Q: The target is large ribosomal subunit protein uL22 from Bacteroidota: MEAVAKLKDFPTSPRKARLVADLIRGKKVNQALGILTYQPQQAAPVIKKVLLSAIANWQNKNEDARIEDADLYVKTIMIDGGRMLKRLRPAPQGRAYRVRKRSQHITIVVDTLENQSA

The starting minibinder is: GPPDPEEAFAELRQILRQHVDGTEASIALIIFGADLEGMDIDRLLLARFVRSMIDSPEFDYSPEQRASLEDYERRLRQ

A: The structures and binding effects that follow may be plausible, but all are computed rather than measured.

Q: What does F32L+L69V, in binder helices 2 and 4, do?

A: It is expected to leave affinity about the same, so the starting design remains the reference, the best so far against which each mutant is compared. F32 rests against target L33 and G34, while the smaller leucine keeps only L33, which may be enough. Position 69 has no lasting target contact with either side chain.

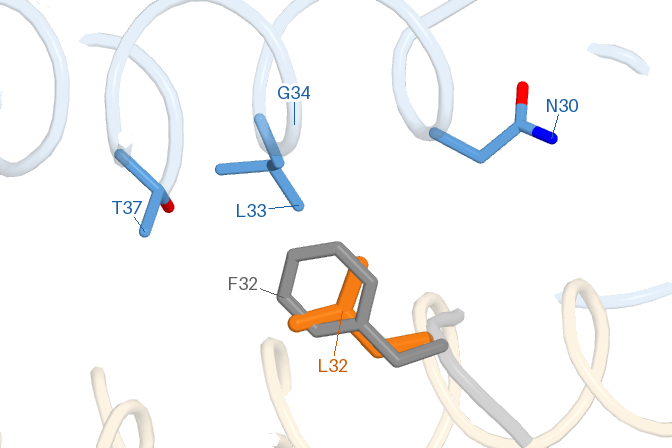
F32L is shown with the old side chain in gray, the new one in orange, and target N30, L33, G34 and T37 in blue. Here and below, any dashes link polar atoms that lie close in one sampled model; a bond that most other predictions lack is treated as absent in the text.

Q: And H19R+M39G, in a loop and helix 2?

A: This mutant is predicted to bind worse. H19 lies against target K48 and L52, whereas M39 makes no steady contact. The mutant cannot be placed reliably on the target. Arginine might repel the lysine, or glycine might loosen the helix, but the pair does not separate these effects.

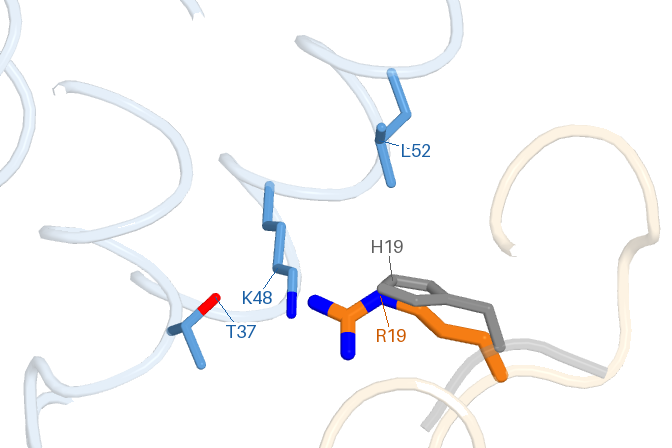
H19R is overlaid on the reference pose beside target T37, K48 and L52.

Q: How does Q18E in helix 1 fare?

A: It is predicted to destabilize the complex. Q18 hydrogen-bonds to target K48. Glutamate might seem a natural partner for lysine, but the mutant's binding mode is uncertain, and the contacts do not explain the loss.

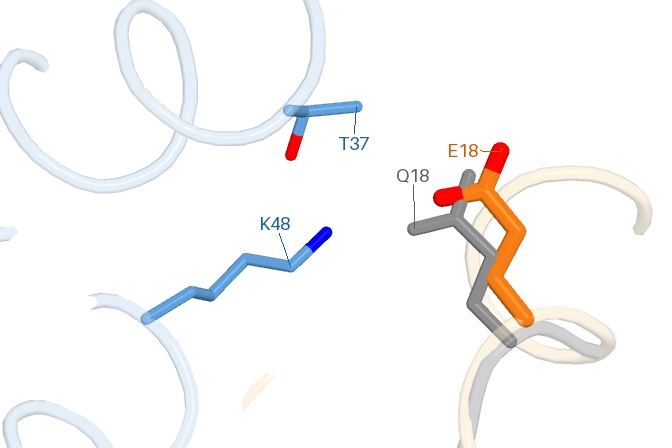
Q18E appears with target T37 and K48.

Q: What about D35L in helix 2?

A: Reduced affinity is expected. D35 only grazes target N30, and no dependable arrangement emerges with leucine. A polar side chain may be the better neighbor for that asparagine's amide.

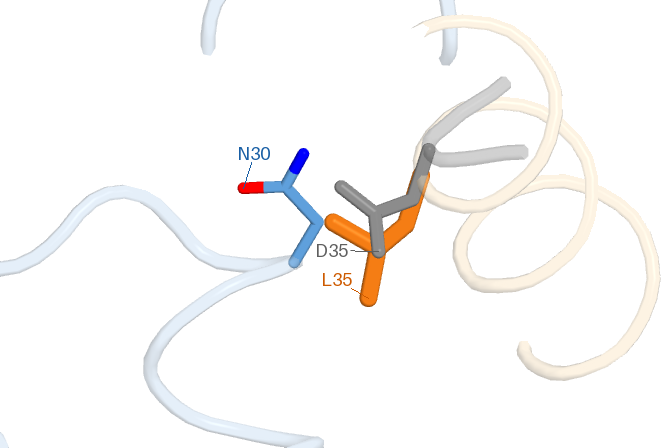
D35L is shown next to target N30.

Q: And I31M in the same helix?

A: The mutant is predicted to bind worse. I31 nestles among target N30, L33, I55 and I67 and shares a backbone hydrogen bond with N30. Methionine's contacts are unresolved, but its flexible chain may fill this largely hydrophobic patch less neatly than branched isoleucine.

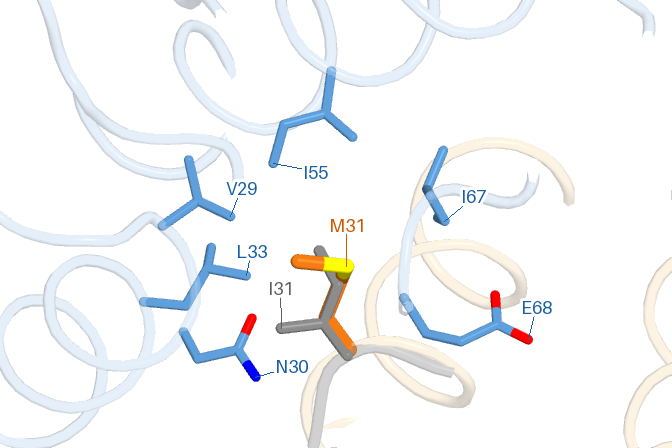
I31M is drawn among target V29, N30, L33, I55, I67 and E68.

Q: What happens with two tryptophans, H19W+I31W?

A: Together they are expected to reduce affinity. The bulky rings replace a histidine lying on target K48 and L52 and the closely surrounded isoleucine. Crowding is plausible, though there is no trustworthy model of the complex and neither mutation can be singled out.

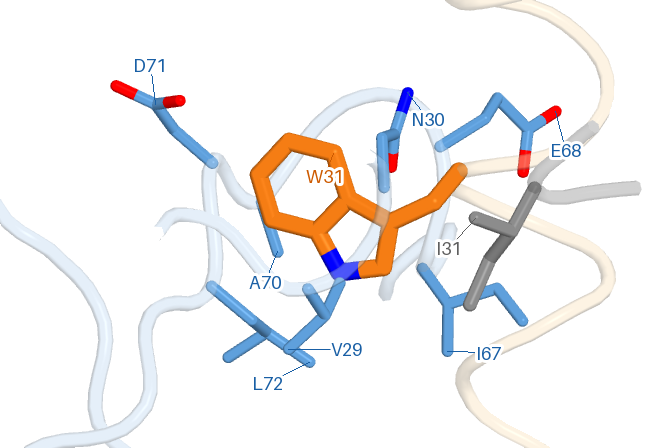
I31W is laid onto the reference pose near target residues including V29, N30, I67 and E68.

Q: What does D71E do in helix 4?

A: It is predicted to destabilize the complex. Binder D71 forms a salt bridge with target R66. Glutamate keeps the charge but adds a carbon, which may upset the spacing, although the mutant's placement is too uncertain to tell.

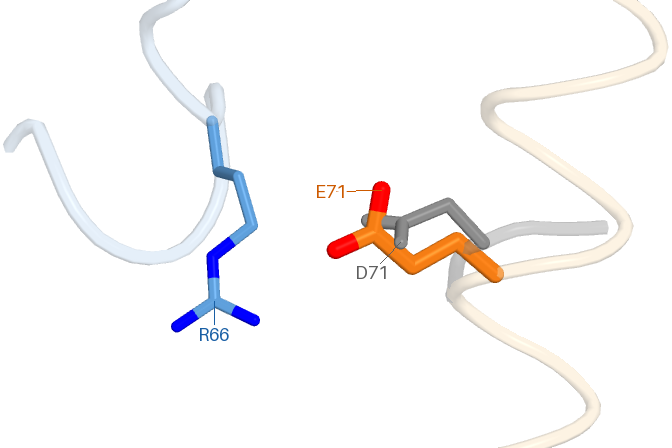
D71E appears beside target R66.

Q: And I30L in helix 2?

A: This mutant is predicted to bind far better and becomes the reference. Leucine touches target I67 and E68, just as isoleucine does. The differences lie elsewhere: binder Y72 now meets target E68, and binder R75 gains a salt bridge to target D69, although binder D71 comes near the like-charged E68. Moving the side chain's branch point may let helix 4 settle more favorably.

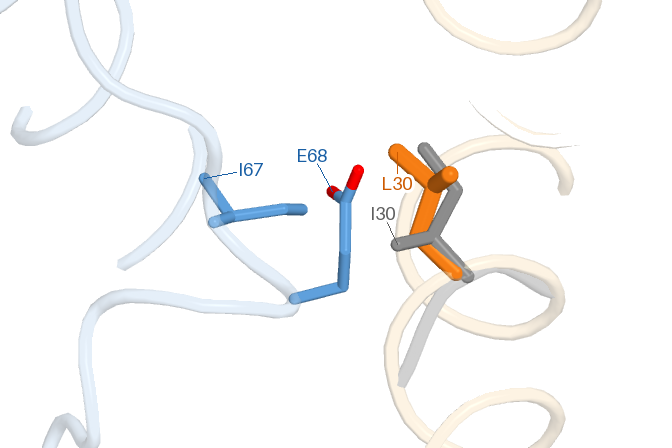
I30L is shown with target I67 and E68.

Q: What comes of R75L in helix 4?

A: A large drop in affinity is expected. R75 lies against target R66, despite their shared charge, and forms salt bridges with target E68 and D69. Leucine cannot make those bridges, which probably explains the loss, though its own position is unclear.

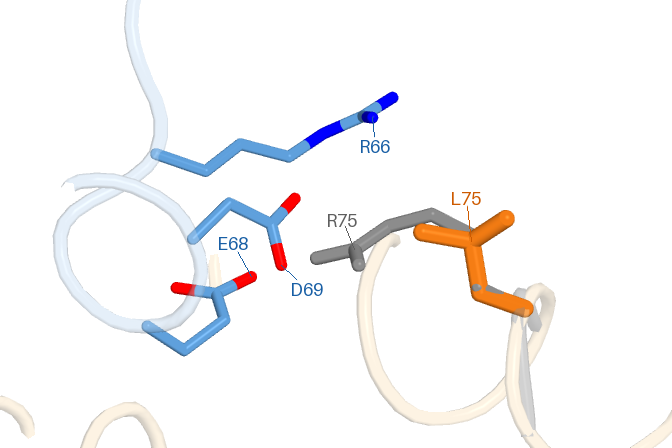
R75L is superimposed on the reference pose with target R66, E68 and D69.

Q: And R75D at the same position?

A: It is predicted to destabilize the complex severely. Aspartate could in principle pair with target R66, but it would also face the acidic E68 and D69, and no reliable binding mode emerges. Both replacements suggest that this site needs a positive charge.

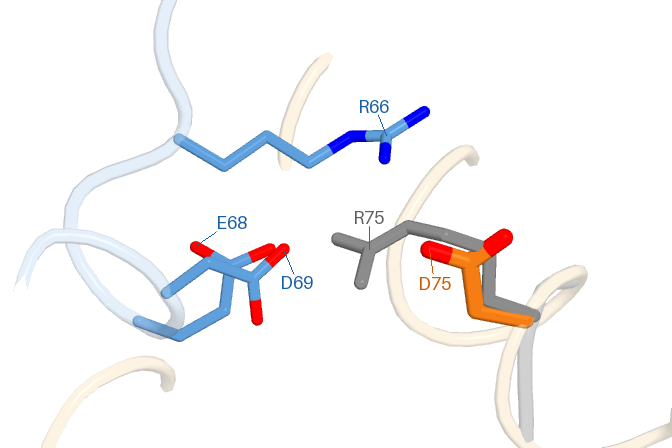
R75D is overlaid on the reference pose near target R66, E68 and D69.

Q: How about G38R in helix 2?

A: It is expected to enhance affinity and is carried forward. Glycine has no steady target contact, while arginine reaches the backbone of target E68 with a hydrogen bond. Replacing glycine may also steady the helix.

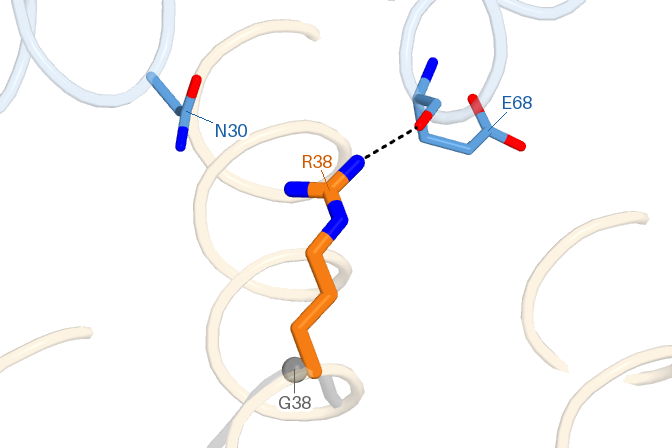
G38R is drawn with target N30 and E68.

Q: What does H19R do alone on this reference?

A: The mutant is predicted to bind far worse. Here H19 both lies against and hydrogen-bonds to target K48, whereas arginine holds no lasting contact. Elsewhere, binder A34 gains contact with target E68 and binder D71 loses its unfavorable approach to that residue, apparently without compensating. A compact, mostly neutral ring seems to suit the lysine better than another positive charge.

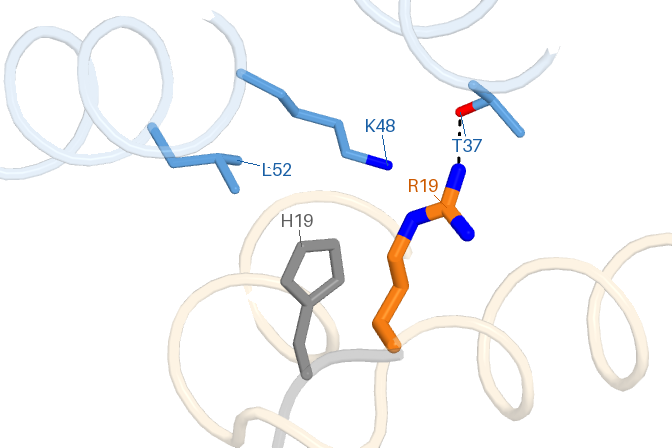
H19R appears with target T37, K48 and L52.

Q: And R38M, back in helix 2?

A: It is expected to reduce affinity sharply. The hydrogen bond to the backbone of target E68 disappears, and methionine finds no steady contact in its place. Since methionine suits helices well, helix stability alone seems unlikely to explain arginine's advantage, and polarity may matter.

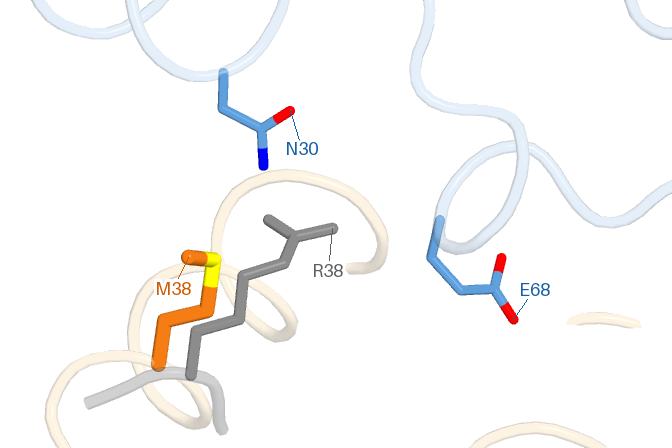
R38M is shown near target N30 and E68.

Q: What about Q14R+E64R, in helices 1 and 4?

A: The pair is predicted to stabilize the complex, and both mutations enter the reference. Neither original residue engages the target consistently. R14 just brushes target Y38, while R64 hydrogen-bonds to target N60 and forms a salt bridge with target E63. The charge reversal looks useful, but no mutant isolates its contribution.

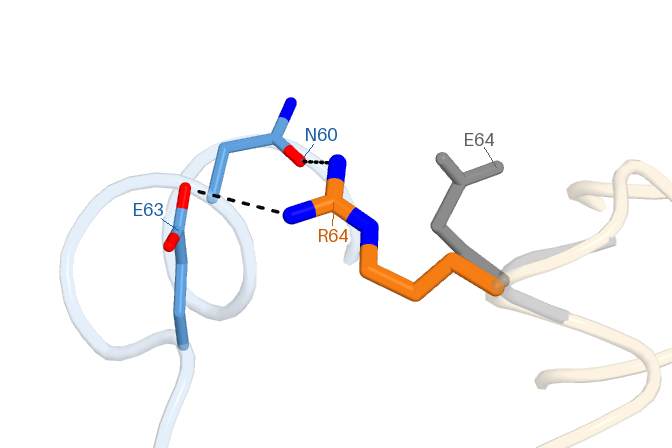
E64R is drawn beside target N60 and E63.

Q: How does R38Q compare?

A: Predicted affinity is essentially unchanged, so R38 stays. In this reference the arginine only skims target N30 and E68, so there may be little to lose. Glutamine makes no steady contact, while binder Y72 picks up contact with target E68. A neutral polar residue seems adequate in this background.

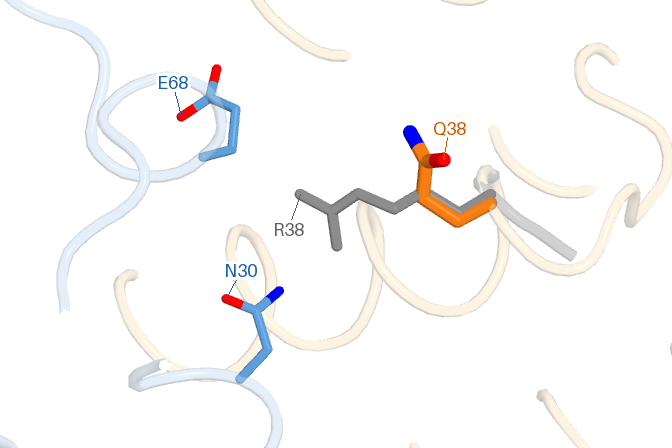
R38Q appears near target N30 and E68.

Q: And E11I in helix 1?

A: Worse binding is predicted. E11 rests against target Y38 and hydrogen-bonds to it. Isoleucine's side chain cannot form that bond and scarcely reaches the tyrosine, suggesting that both reach and polarity count here.

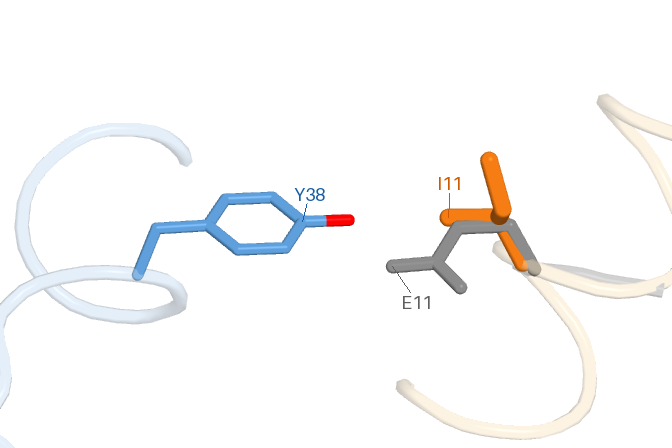
E11I is shown with target Y38.

Q: What does A28L in helix 2 do?

A: It is expected to enhance affinity, and this mutant becomes the reference. Alanine hardly reaches target L52, whereas leucine fits against target L33, K48 and L52. Binder Q18 loses its hydrogen bond to target K48, and binder I31 its backbone hydrogen bond to target N30, but the added packing appears to outweigh both.

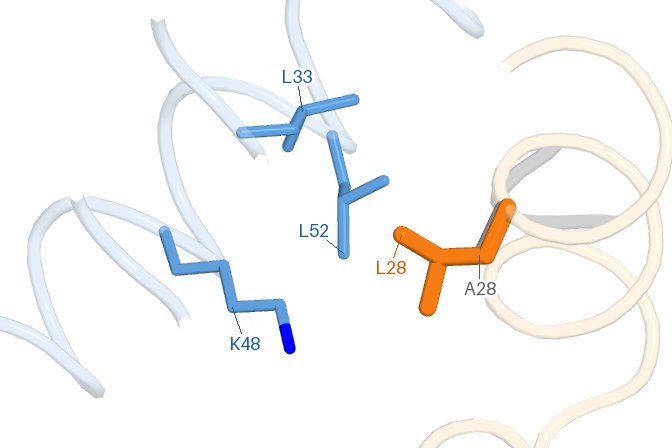
A28L is drawn among target L33, K48 and L52.

Q: Which design is best overall?

A: The one carrying Q14R+A28L+I30L+G38R+E64R, which has a confidently modelled interface and is predicted to bind far better than the start. Its sequence is: GPPDPEEAFAELRRILRQHVDGTEASILLLIFGADLERMDIDRLLLARFVRSMIDSPEFDYSPRQRASLEDYERRLRQ

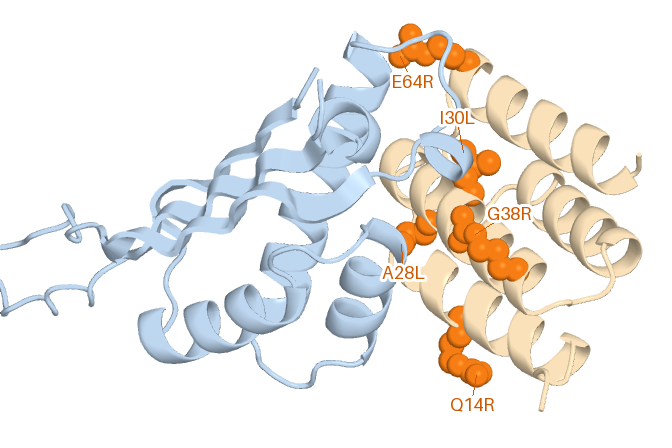
The whole final complex is shown with the target in pale blue, the binder in pale orange and the side chains that differ from the start as orange spheres.

Q: What does this target want from a binder?

A: The predictions favor a hydrophobic face on binder helix 2, where I27, L28, L30, I31 and F32 cover the patch around target L33, L52, I55 and I67. Shape matters: leucine is preferred to alanine at 28 and to isoleucine at 30, while isoleucine is preferred to methionine at 31.

Around that core they favor matched polar partners. Binder E11 pairs with target Y38, H19 with target K48, E24 with target K49 and D35 with target N30. On helix 4, R64 reaches target N60 and E63, the short acidic D71 meets target R66, and R75 bridges target E68 and D69.

The largest predicted penalties come from removing the positive charge at binder position 75, placing arginine at 19, or putting methionine at 38, where glutamine is tolerated in a later reference. The predictions also disfavor the hydrophobic replacements at 11 and 35, and glutamate at 18 or 71.